A binder at this site must cover exposed aromatic and aliphatic side chains while also accommodating the acidic and polar groups among them, most of them carried on loops. Burying the first kind is generally favorable, whereas burying the second without a hydrogen-bonding partner is costly. The target is putative F-box protein PP2-B12 isoform X2 from Caesalpinioideae, possibly a single domain of it, and the binder is a nanobody. However reasonable they look, all structures and binding effects described here are computed rather than measured.

Target sequence: MASHDGQHKVTSSSNAHWKGDGTYEGDLEFSGLFRVPVRALNIVWGNDPRFWQFMYLKDDESRLIGFNQCALLVQVNWIEVTGKIPLSLLYRASSPTRYEIYYVVKFRVDAFGWHSAPIKFKVRLNNNNNNNNNGKEEEEEEEESEYEKSIIFEAYRKKQEEWHEIPGGEFSVSKKEGFVEFGMFEVESAWWKGNMVLAGVKIKAIV

Starting nanobody: EVQLVESGGGLVQAGGSLRLSCVASGIDVEDSNLAWYRQPPGNERDWVATIGQSIKKYADSVKGRFTVSRDNAKNTLYLQMNSLEPEDTATYYCWDYPNEIWGQGTLVTVSS

Predicted starting complex, target first:
Amino acid sequence: MASHDGQHKVTSSSNAHWKGDGTYEGDLEFSGLFRVPVRALNIVWGNDPRFWQFMYLKDDESRLIGFNQCALLVQVNWIEVTGKIPLSLLYRASSPTRYEIYYVVKFRVDAFGWHSAPIKFKVRLNNNNNNNNNGKEEEEEEEESEYEKSIIFEAYRKKQEEWHEIPGGEFSVSKKEGFVEFGMFEVESAWWKGNMVLAGVKIKAIV
Amino acid sequence: EVQLVESGGGLVQAGGSLRLSCVASGIDVEDSNLAWYRQPPGNERDWVATIGQSIKKYADSVKGRFTVSRDNAKNTLYLQMNSLEPEDTATYYCWDYPNEIWGQGTLVTVSS
Repeated sequence: MASHDGQHKVTSSSNAHWKGDGTYEGDLEFSGLFRVPVRALNIVWGNDPRFWQFMYLKDDESRLIGFNQCALLVQVNWIEVTGKIPLSLLYRASSPTRYEIYYVVKFRVDAFGWHSAPIKFKVRLNNNNNNNNNGKEEEEEEEESEYEKSIIFEAYRKKQEEWHEIPGGEFSVSKKEGFVEFGMFEVESAWWKGNMVLAGVKIKAIV
Repeated sequence: EVQLVESGGGLVQAGGSLRLSCVASGIDVEDSNLAWYRQPPGNERDWVATIGQSIKKYADSVKGRFTVSRDNAKNTLYLQMNSLEPEDTATYYCWDYPNEIWGQGTLVTVSS
């Protein structure tokens, strides 16, 4: 069966990471809610079933939380989940609109590792419309963020098998041009953590 | 088999610069999440810098002086160290997150 010994893969492009598919759902004019399904997020190791596994939600769960798929974080010692939304989809001409970002997660009964590693949330507004970096140098230096906060998930983990909306960002939109980029990270430790289920991200307009 | 080989260490005067290299085999550096650690004499290993797919992070003690980067064509991770201080004296290791693999290390000595 497959052996990868002795092969140096210096060619570009990896199948290990899930790249978001660009799907978005919502009607900000009437509901004030914009949904980013899990498959629209970039998930490092998301194509490696040792670390993440995509699944369909049962109909009753799907109706409850507004998503039809989720990703099980099986186990990782690296969390890097990001999203990127054009501001044109969030802009309202009548007034600047403030938004809050919520990550929709559930912890299985056997969830582990959430007790000590802070999970960092970041939000950045990018006003540049030309594909930033042309796909090069995506590992940017630390930049000023609209929002940066760390929390420990253990309080949520203790409420097992319930869906949570974890607050993970705030930002305001005053123009159409550019993107909002947001993410959930844990990249500073070697702690293994797992059995969290991620369904997506909700972006809620706050008047 | 995954292997990481560090090089580029040596003796350098305080205020100087040095670039460390970590050549990888068995993994693609482009798709990997990698870190630099260091072990000062008589101490435990300390985290120095991390490079992921969309993010770089640095320990407070090196922020602004050290830069982590990749050369995907050479399958190599770099650590550029500027404004070196005697407290930076350590054996420097690279680390691959999912495989939990260390290199053998390269010694950096910063003299006053």

Residues are numbered sequentially along each chain, without an antibody numbering scheme. Each variant is built on and compared with the incumbent, the best design so far, which is initially the starting nanobody.

The first variant carries Y97L in CDR3, where the binder's Tyr97 lies against target Asn77 and Trp78 and makes a backbone hydrogen bond to Asn77. The replacement is predicted to destabilize the complex severely and is discarded. No reliable binding geometry emerges, so the contacts of leucine are unknown. Its smaller, branched side chain probably cannot reproduce the flat surface that tyrosine offers these residues.

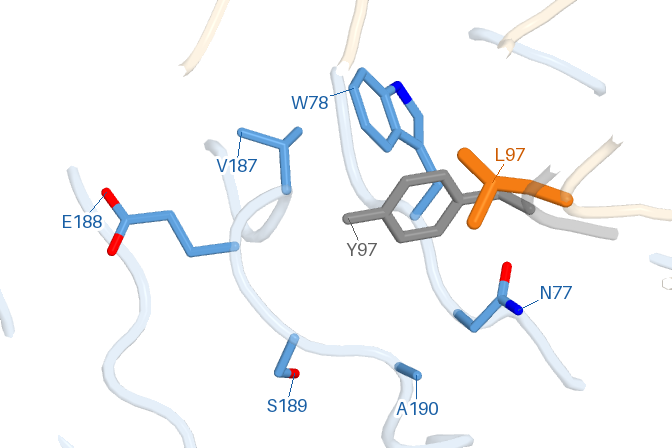
Y97L near target Asn77 and Trp78, with the old side chain in gray, the new one in orange and target residues in blue. Here and below, any dashes link polar atoms that lie close in one sampled model; only those that persist from model to model count as bonds in the text.

E30N/N33I alters CDR1, where Glu30 has no persistent partner and Asn33 rests on target Trp78. Severe destabilization is predicted, and the incumbent stays. The variant cannot be placed dependably on the target. Isoleucine, which branches close to the backbone, may fit poorly beside Trp78, but the effects of the two replacements cannot be separated.

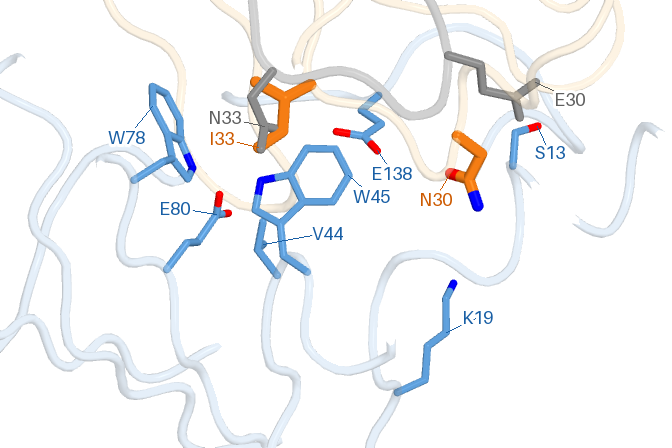
E30N/N33I, with target residues including Val44, Trp45 and Trp78.

In CDR2, S54L replaces a serine that hydrogen-bonds to target Glu80 through both backbone and side chain. This variant is predicted to destabilize the complex greatly and is dropped. Its binding mode is unresolved. Leucine has no hydroxyl to offer the carboxylate, which probably leaves that charge poorly satisfied.

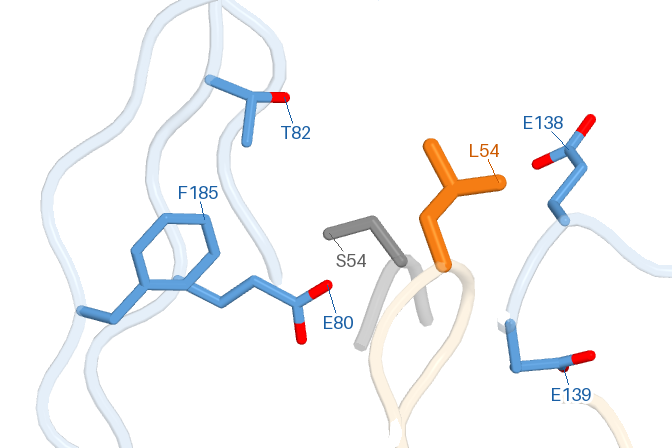
S54L laid onto the earlier design's pose, near target Glu80, Thr82 and Phe185.

I55Y changes the next binder residue, an isoleucine that contacts target Phe185 and Val187. Predicted stability is essentially unchanged, so Ile55 remains. Tyrosine covers the same residues, and binder Asp31 gains a packing contact with target His17. This hydrophobic patch seems to accept an aromatic ring without rewarding its extra size.

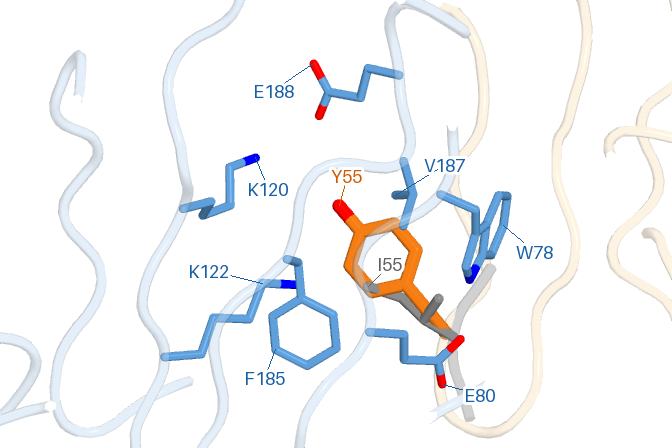
I55Y beside target Phe185 and Val187.

N33P/K56T replaces Asn33, which touches target Trp78, and CDR2 Lys56, which lies against target Glu139. Together the replacements are predicted to stabilize the complex, and the variant becomes the incumbent. The nanobody shifts, with Pro33 meeting target Val44, Trp45 and Trp78, and binder Ile55 also reaching Trp78. Thr56 has no lasting partner. Proline's nonpolar ring plausibly suits the tryptophans, although neither replacement can be credited alone.

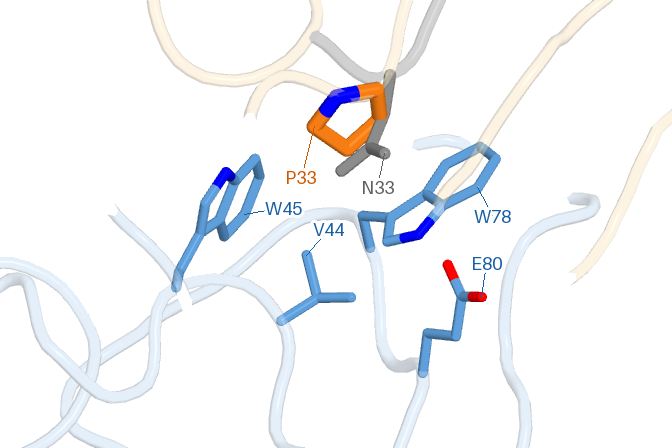
N33P among target Val44, Trp45 and Trp78.

The next variant is I55L/E100H. Binder Ile55 now touches target Trp78, while Glu100 in CDR3 both lies against and hydrogen-bonds to target Trp192. The pair is predicted to destabilize the complex strongly and is not retained. No credible arrangement of the two chains is found. Histidine may be a poor substitute for carboxylate as an acceptor for the indole NH, or leucine's different branching may disturb the packing.

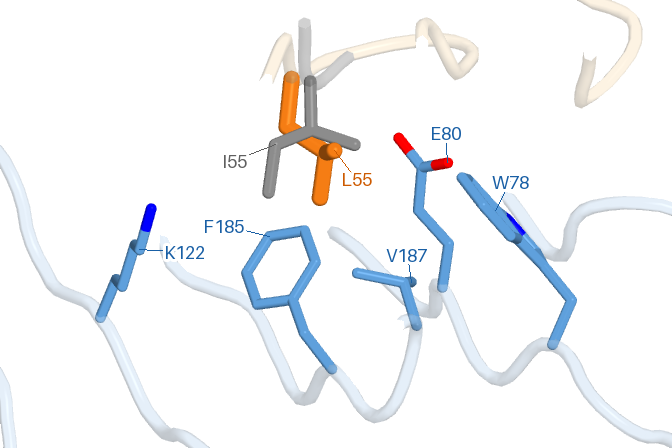
I55L near target Trp78, Phe185 and Val187.

I101S replaces a CDR3 isoleucine that has no regular contact with the target. The complex is predicted to be stabilized, and Ser101 is carried forward. Serine makes no regular contact either, but binder Tyr97 now reaches target Ala190. An indirect effect on loop conformation is possible, though the contacts do not establish a cause.

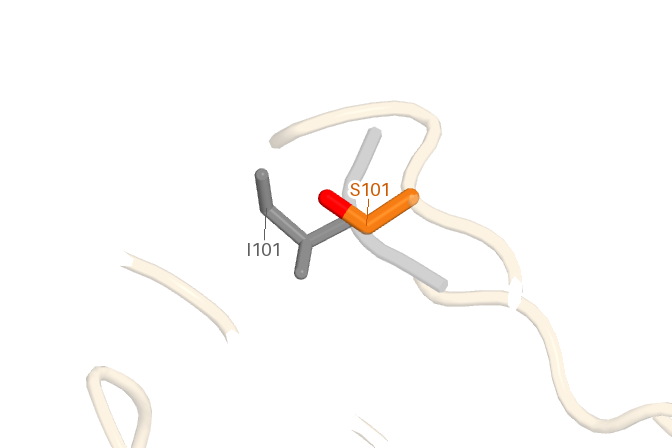
I101S, with no target residue close enough to be drawn.

Also in CDR3, P98A replaces the proline that sits against target Trp45 and Phe51. Alanine is predicted to stabilize the complex and joins the incumbent. It keeps the same aromatic neighbors, while binder Pro33 firms up its contact with target Val44 and binder Asn99 forms a hydrogen bond to target Arg50. A methyl group apparently suffices here, and releasing proline's backbone constraint may let the loop settle.

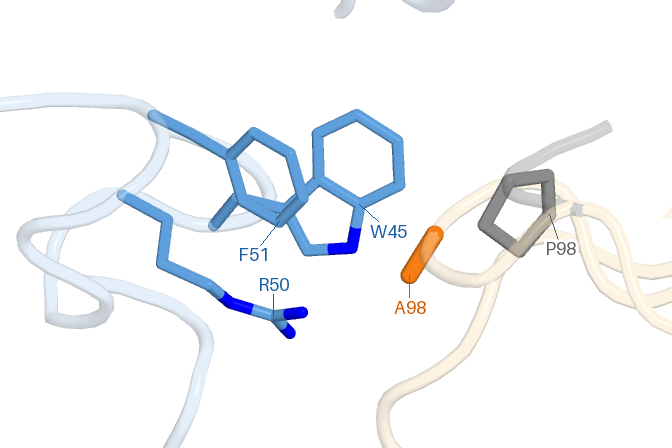
P98A beside target Trp45, Arg50 and Phe51.

I27D introduces a charge in CDR1, where Ile27 only grazes target Ser12. The prediction is a destabilized complex, so isoleucine stays. The binder moves, and Asp27 finds no consistent partner. Since the original contact was so slight, the loss may reflect a role for the hydrophobic side chain in supporting the loop itself.

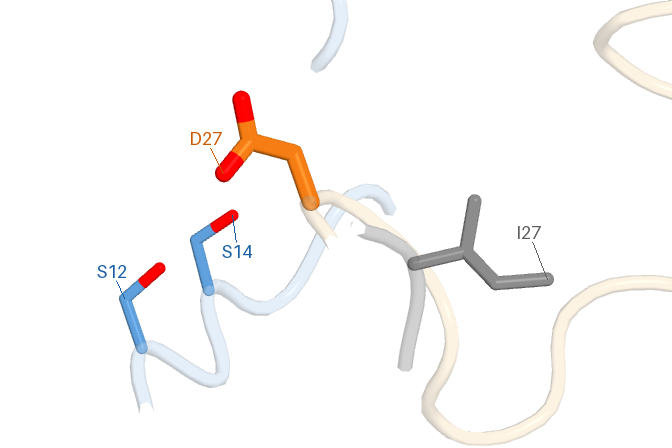
I27D near target Ser12 and Ser14, with the old binder laid onto the new pose.

T50Y enlarges a CDR2 threonine that abuts target Trp78. It is predicted to destabilize the complex drastically and is set aside. The model yields no trustworthy placement for this variant. Space next to Trp78 is probably too limited at this position for a phenol ring.

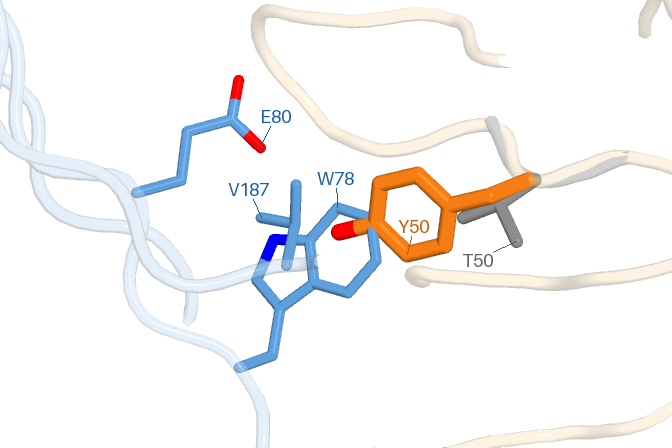
T50Y laid onto the earlier design's pose, near target Trp78, Glu80 and Val187.

With D28T, CDR1 gives up an aspartate that hydrogen-bonds to target Ser14. No appreciable change in stability is predicted, and the incumbent is kept. Thr28 merely brushes target Thr11. The original bond, at the edge of the interface, seems to contribute little, perhaps because water can replace it.

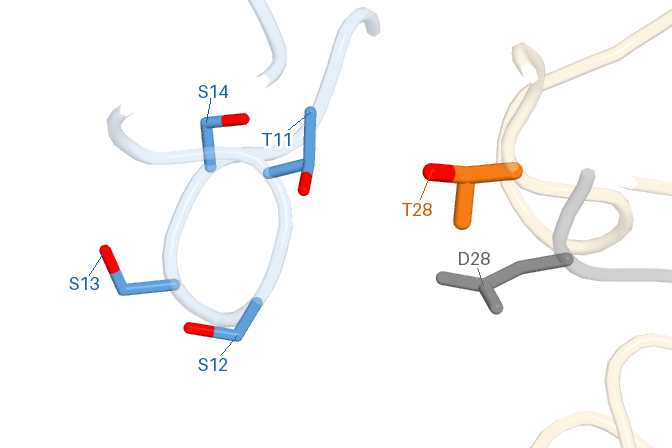
D28T alongside the target segment from Thr11 to Ser14.

P33M replaces the binder proline in contact with target Val44, Trp45 and Trp78. The complex is predicted to be about as stable as before, and proline is retained. In a shifted pose, Met33 touches the same tryptophans and target His17, while binder Asp28 packs and hydrogen-bonds with target Asn15. Binder Gln53 loses target Val44, however, and Tyr97 loses target Asn77. These changes appear to cancel, and they suggest that a flexible nonpolar chain can serve here as well as a ring.

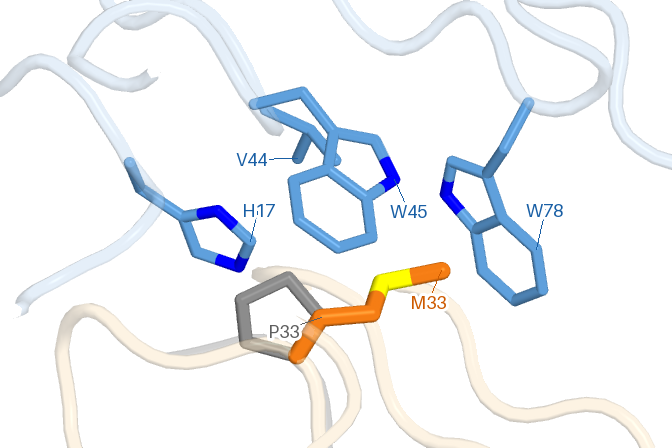
P33M near target His17, Val44, Trp45 and Trp78, with the old binder laid onto the new pose.

S54G removes the binder side chain that, along with its backbone, hydrogen-bonds to target Glu80. A large destabilization is predicted, and Ser54 stays. The nanobody shifts, and glycine preserves only the backbone bond. Because larger and smaller residues both fare badly, the serine hydroxyl is the likely requirement, though glycine's flexibility may add to the cost.

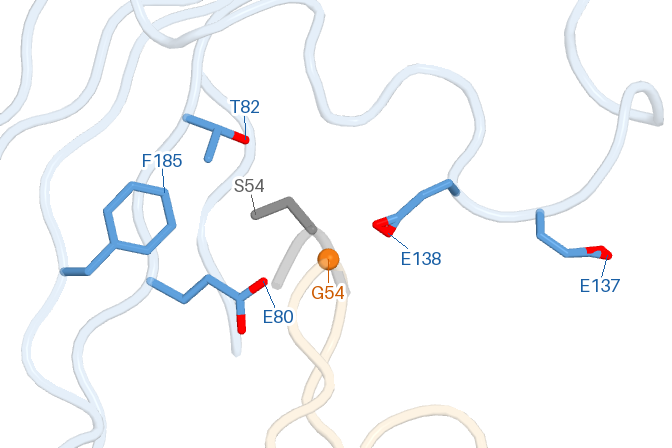
S54G near target Glu80, Thr82 and Phe185.

S32D replaces a CDR1 serine with no sustained target contact. Its predicted effect is neutral, and it is not adopted. Asp32 hydrogen-bonds to target Trp45, and binder Glu30 and Asp31 gain backbone bonds to target His17 and Trp45, respectively, while Pro33 loses target Val44. The lost packing and the cost of desolvating a carboxylate may offset the new bonds.

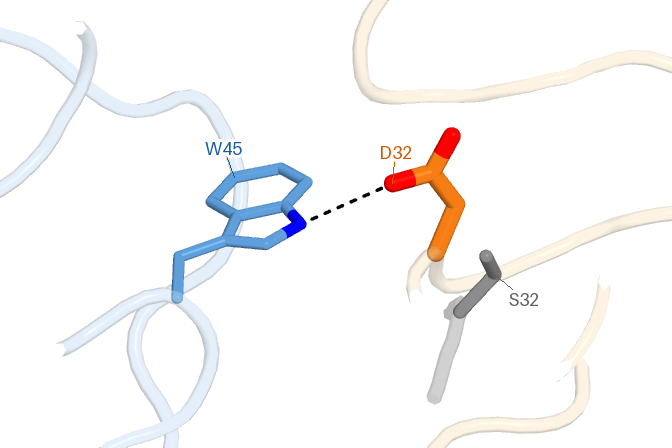
S32D beside target Trp45.

K57S replaces a CDR2 lysine that lies against target Glu188 and forms a salt bridge with it, while also sitting near the like charge of target Lys120. This replacement is predicted to stabilize the complex, giving a new incumbent. Ser57 hydrogen-bonds to Glu188, binder framework residue Trp47 meets the same glutamate, and binder Thr50 bonds to the backbone of target Val187. Binder Pro33, Ala98 and Asn99 lose their contacts with target Val44, Phe51 and Arg50, respectively. A short neutral donor probably relieves the repulsion and allows a closer approach while still satisfying Glu188.

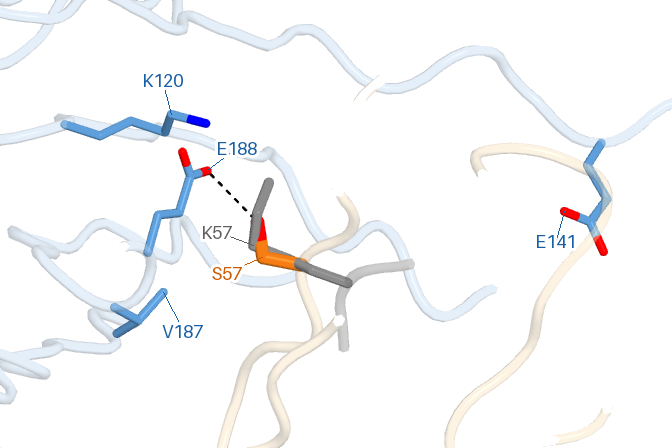
K57S near target Lys120, Val187 and Glu188.

G26S adds a side chain to a CDR1 glycine that only skims target Ser12. The variant is predicted neither to stabilize nor to destabilize the complex appreciably, and glycine is kept. Ser26 finds no regular partner, consistent with a peripheral position.

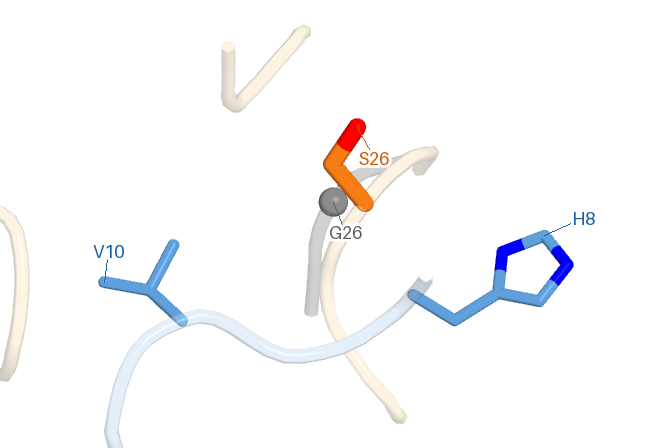
G26S near target His8 and Val10.

The best design overall carries N33P/K56T/K57S/P98A/I101S. Its complex is predicted to be much more stable than the starting one, and its interface is modelled with confidence.

Final nanobody: EVQLVESGGGLVQAGGSLRLSCVASGIDVEDSPLAWYRQPPGNERDWVATIGQSITSYADSVKGRFTVSRDNAKNTLYLQMNSLEPEDTATYYCWDYANESWGQGTLVTVSS

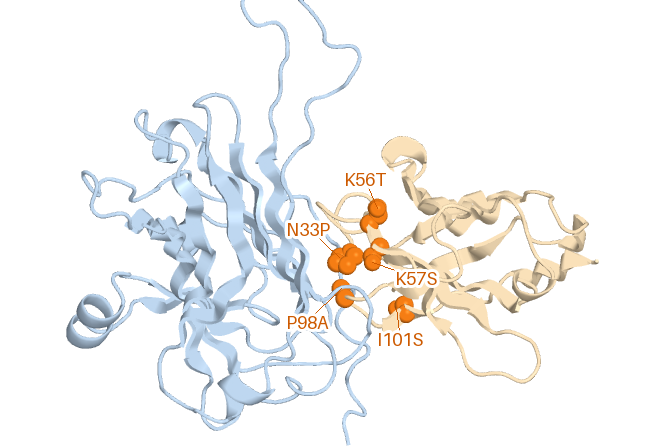
The whole final complex, with the target in pale blue, the binder in pale orange and the side chains that differ from the start as orange spheres.

Against this target, the predictions favor a close nonpolar fit around its Trp45 and Trp78. The binder supplies this with an aromatic residue at 97, a small one such as threonine at 50, alanine at 98, and proline or methionine at 33. Isoleucine or tyrosine at binder position 55 covers target Phe185 and Val187. The target's glutamates are best met by short hydroxyl donors, with Ser54 bonding to Glu80 and Ser57 to Glu188. Binder Gln53 contacts target His17, Val44 and Glu80, and Glu100 engages target Trp192, although neither is tested alone. Away from direct contact, serine is preferred to isoleucine at 101.

The predictions argue against bulk at binder position 50, leucine at 97, loss of the hydroxyl at 54, aspartate at 27 and a lysine at 57 close to target Lys120. The pairs E30N/N33I and I55L/E100H are also disfavored. Polar replacements at 26, 28 and 32 bring no predicted benefit, even when they add hydrogen bonds.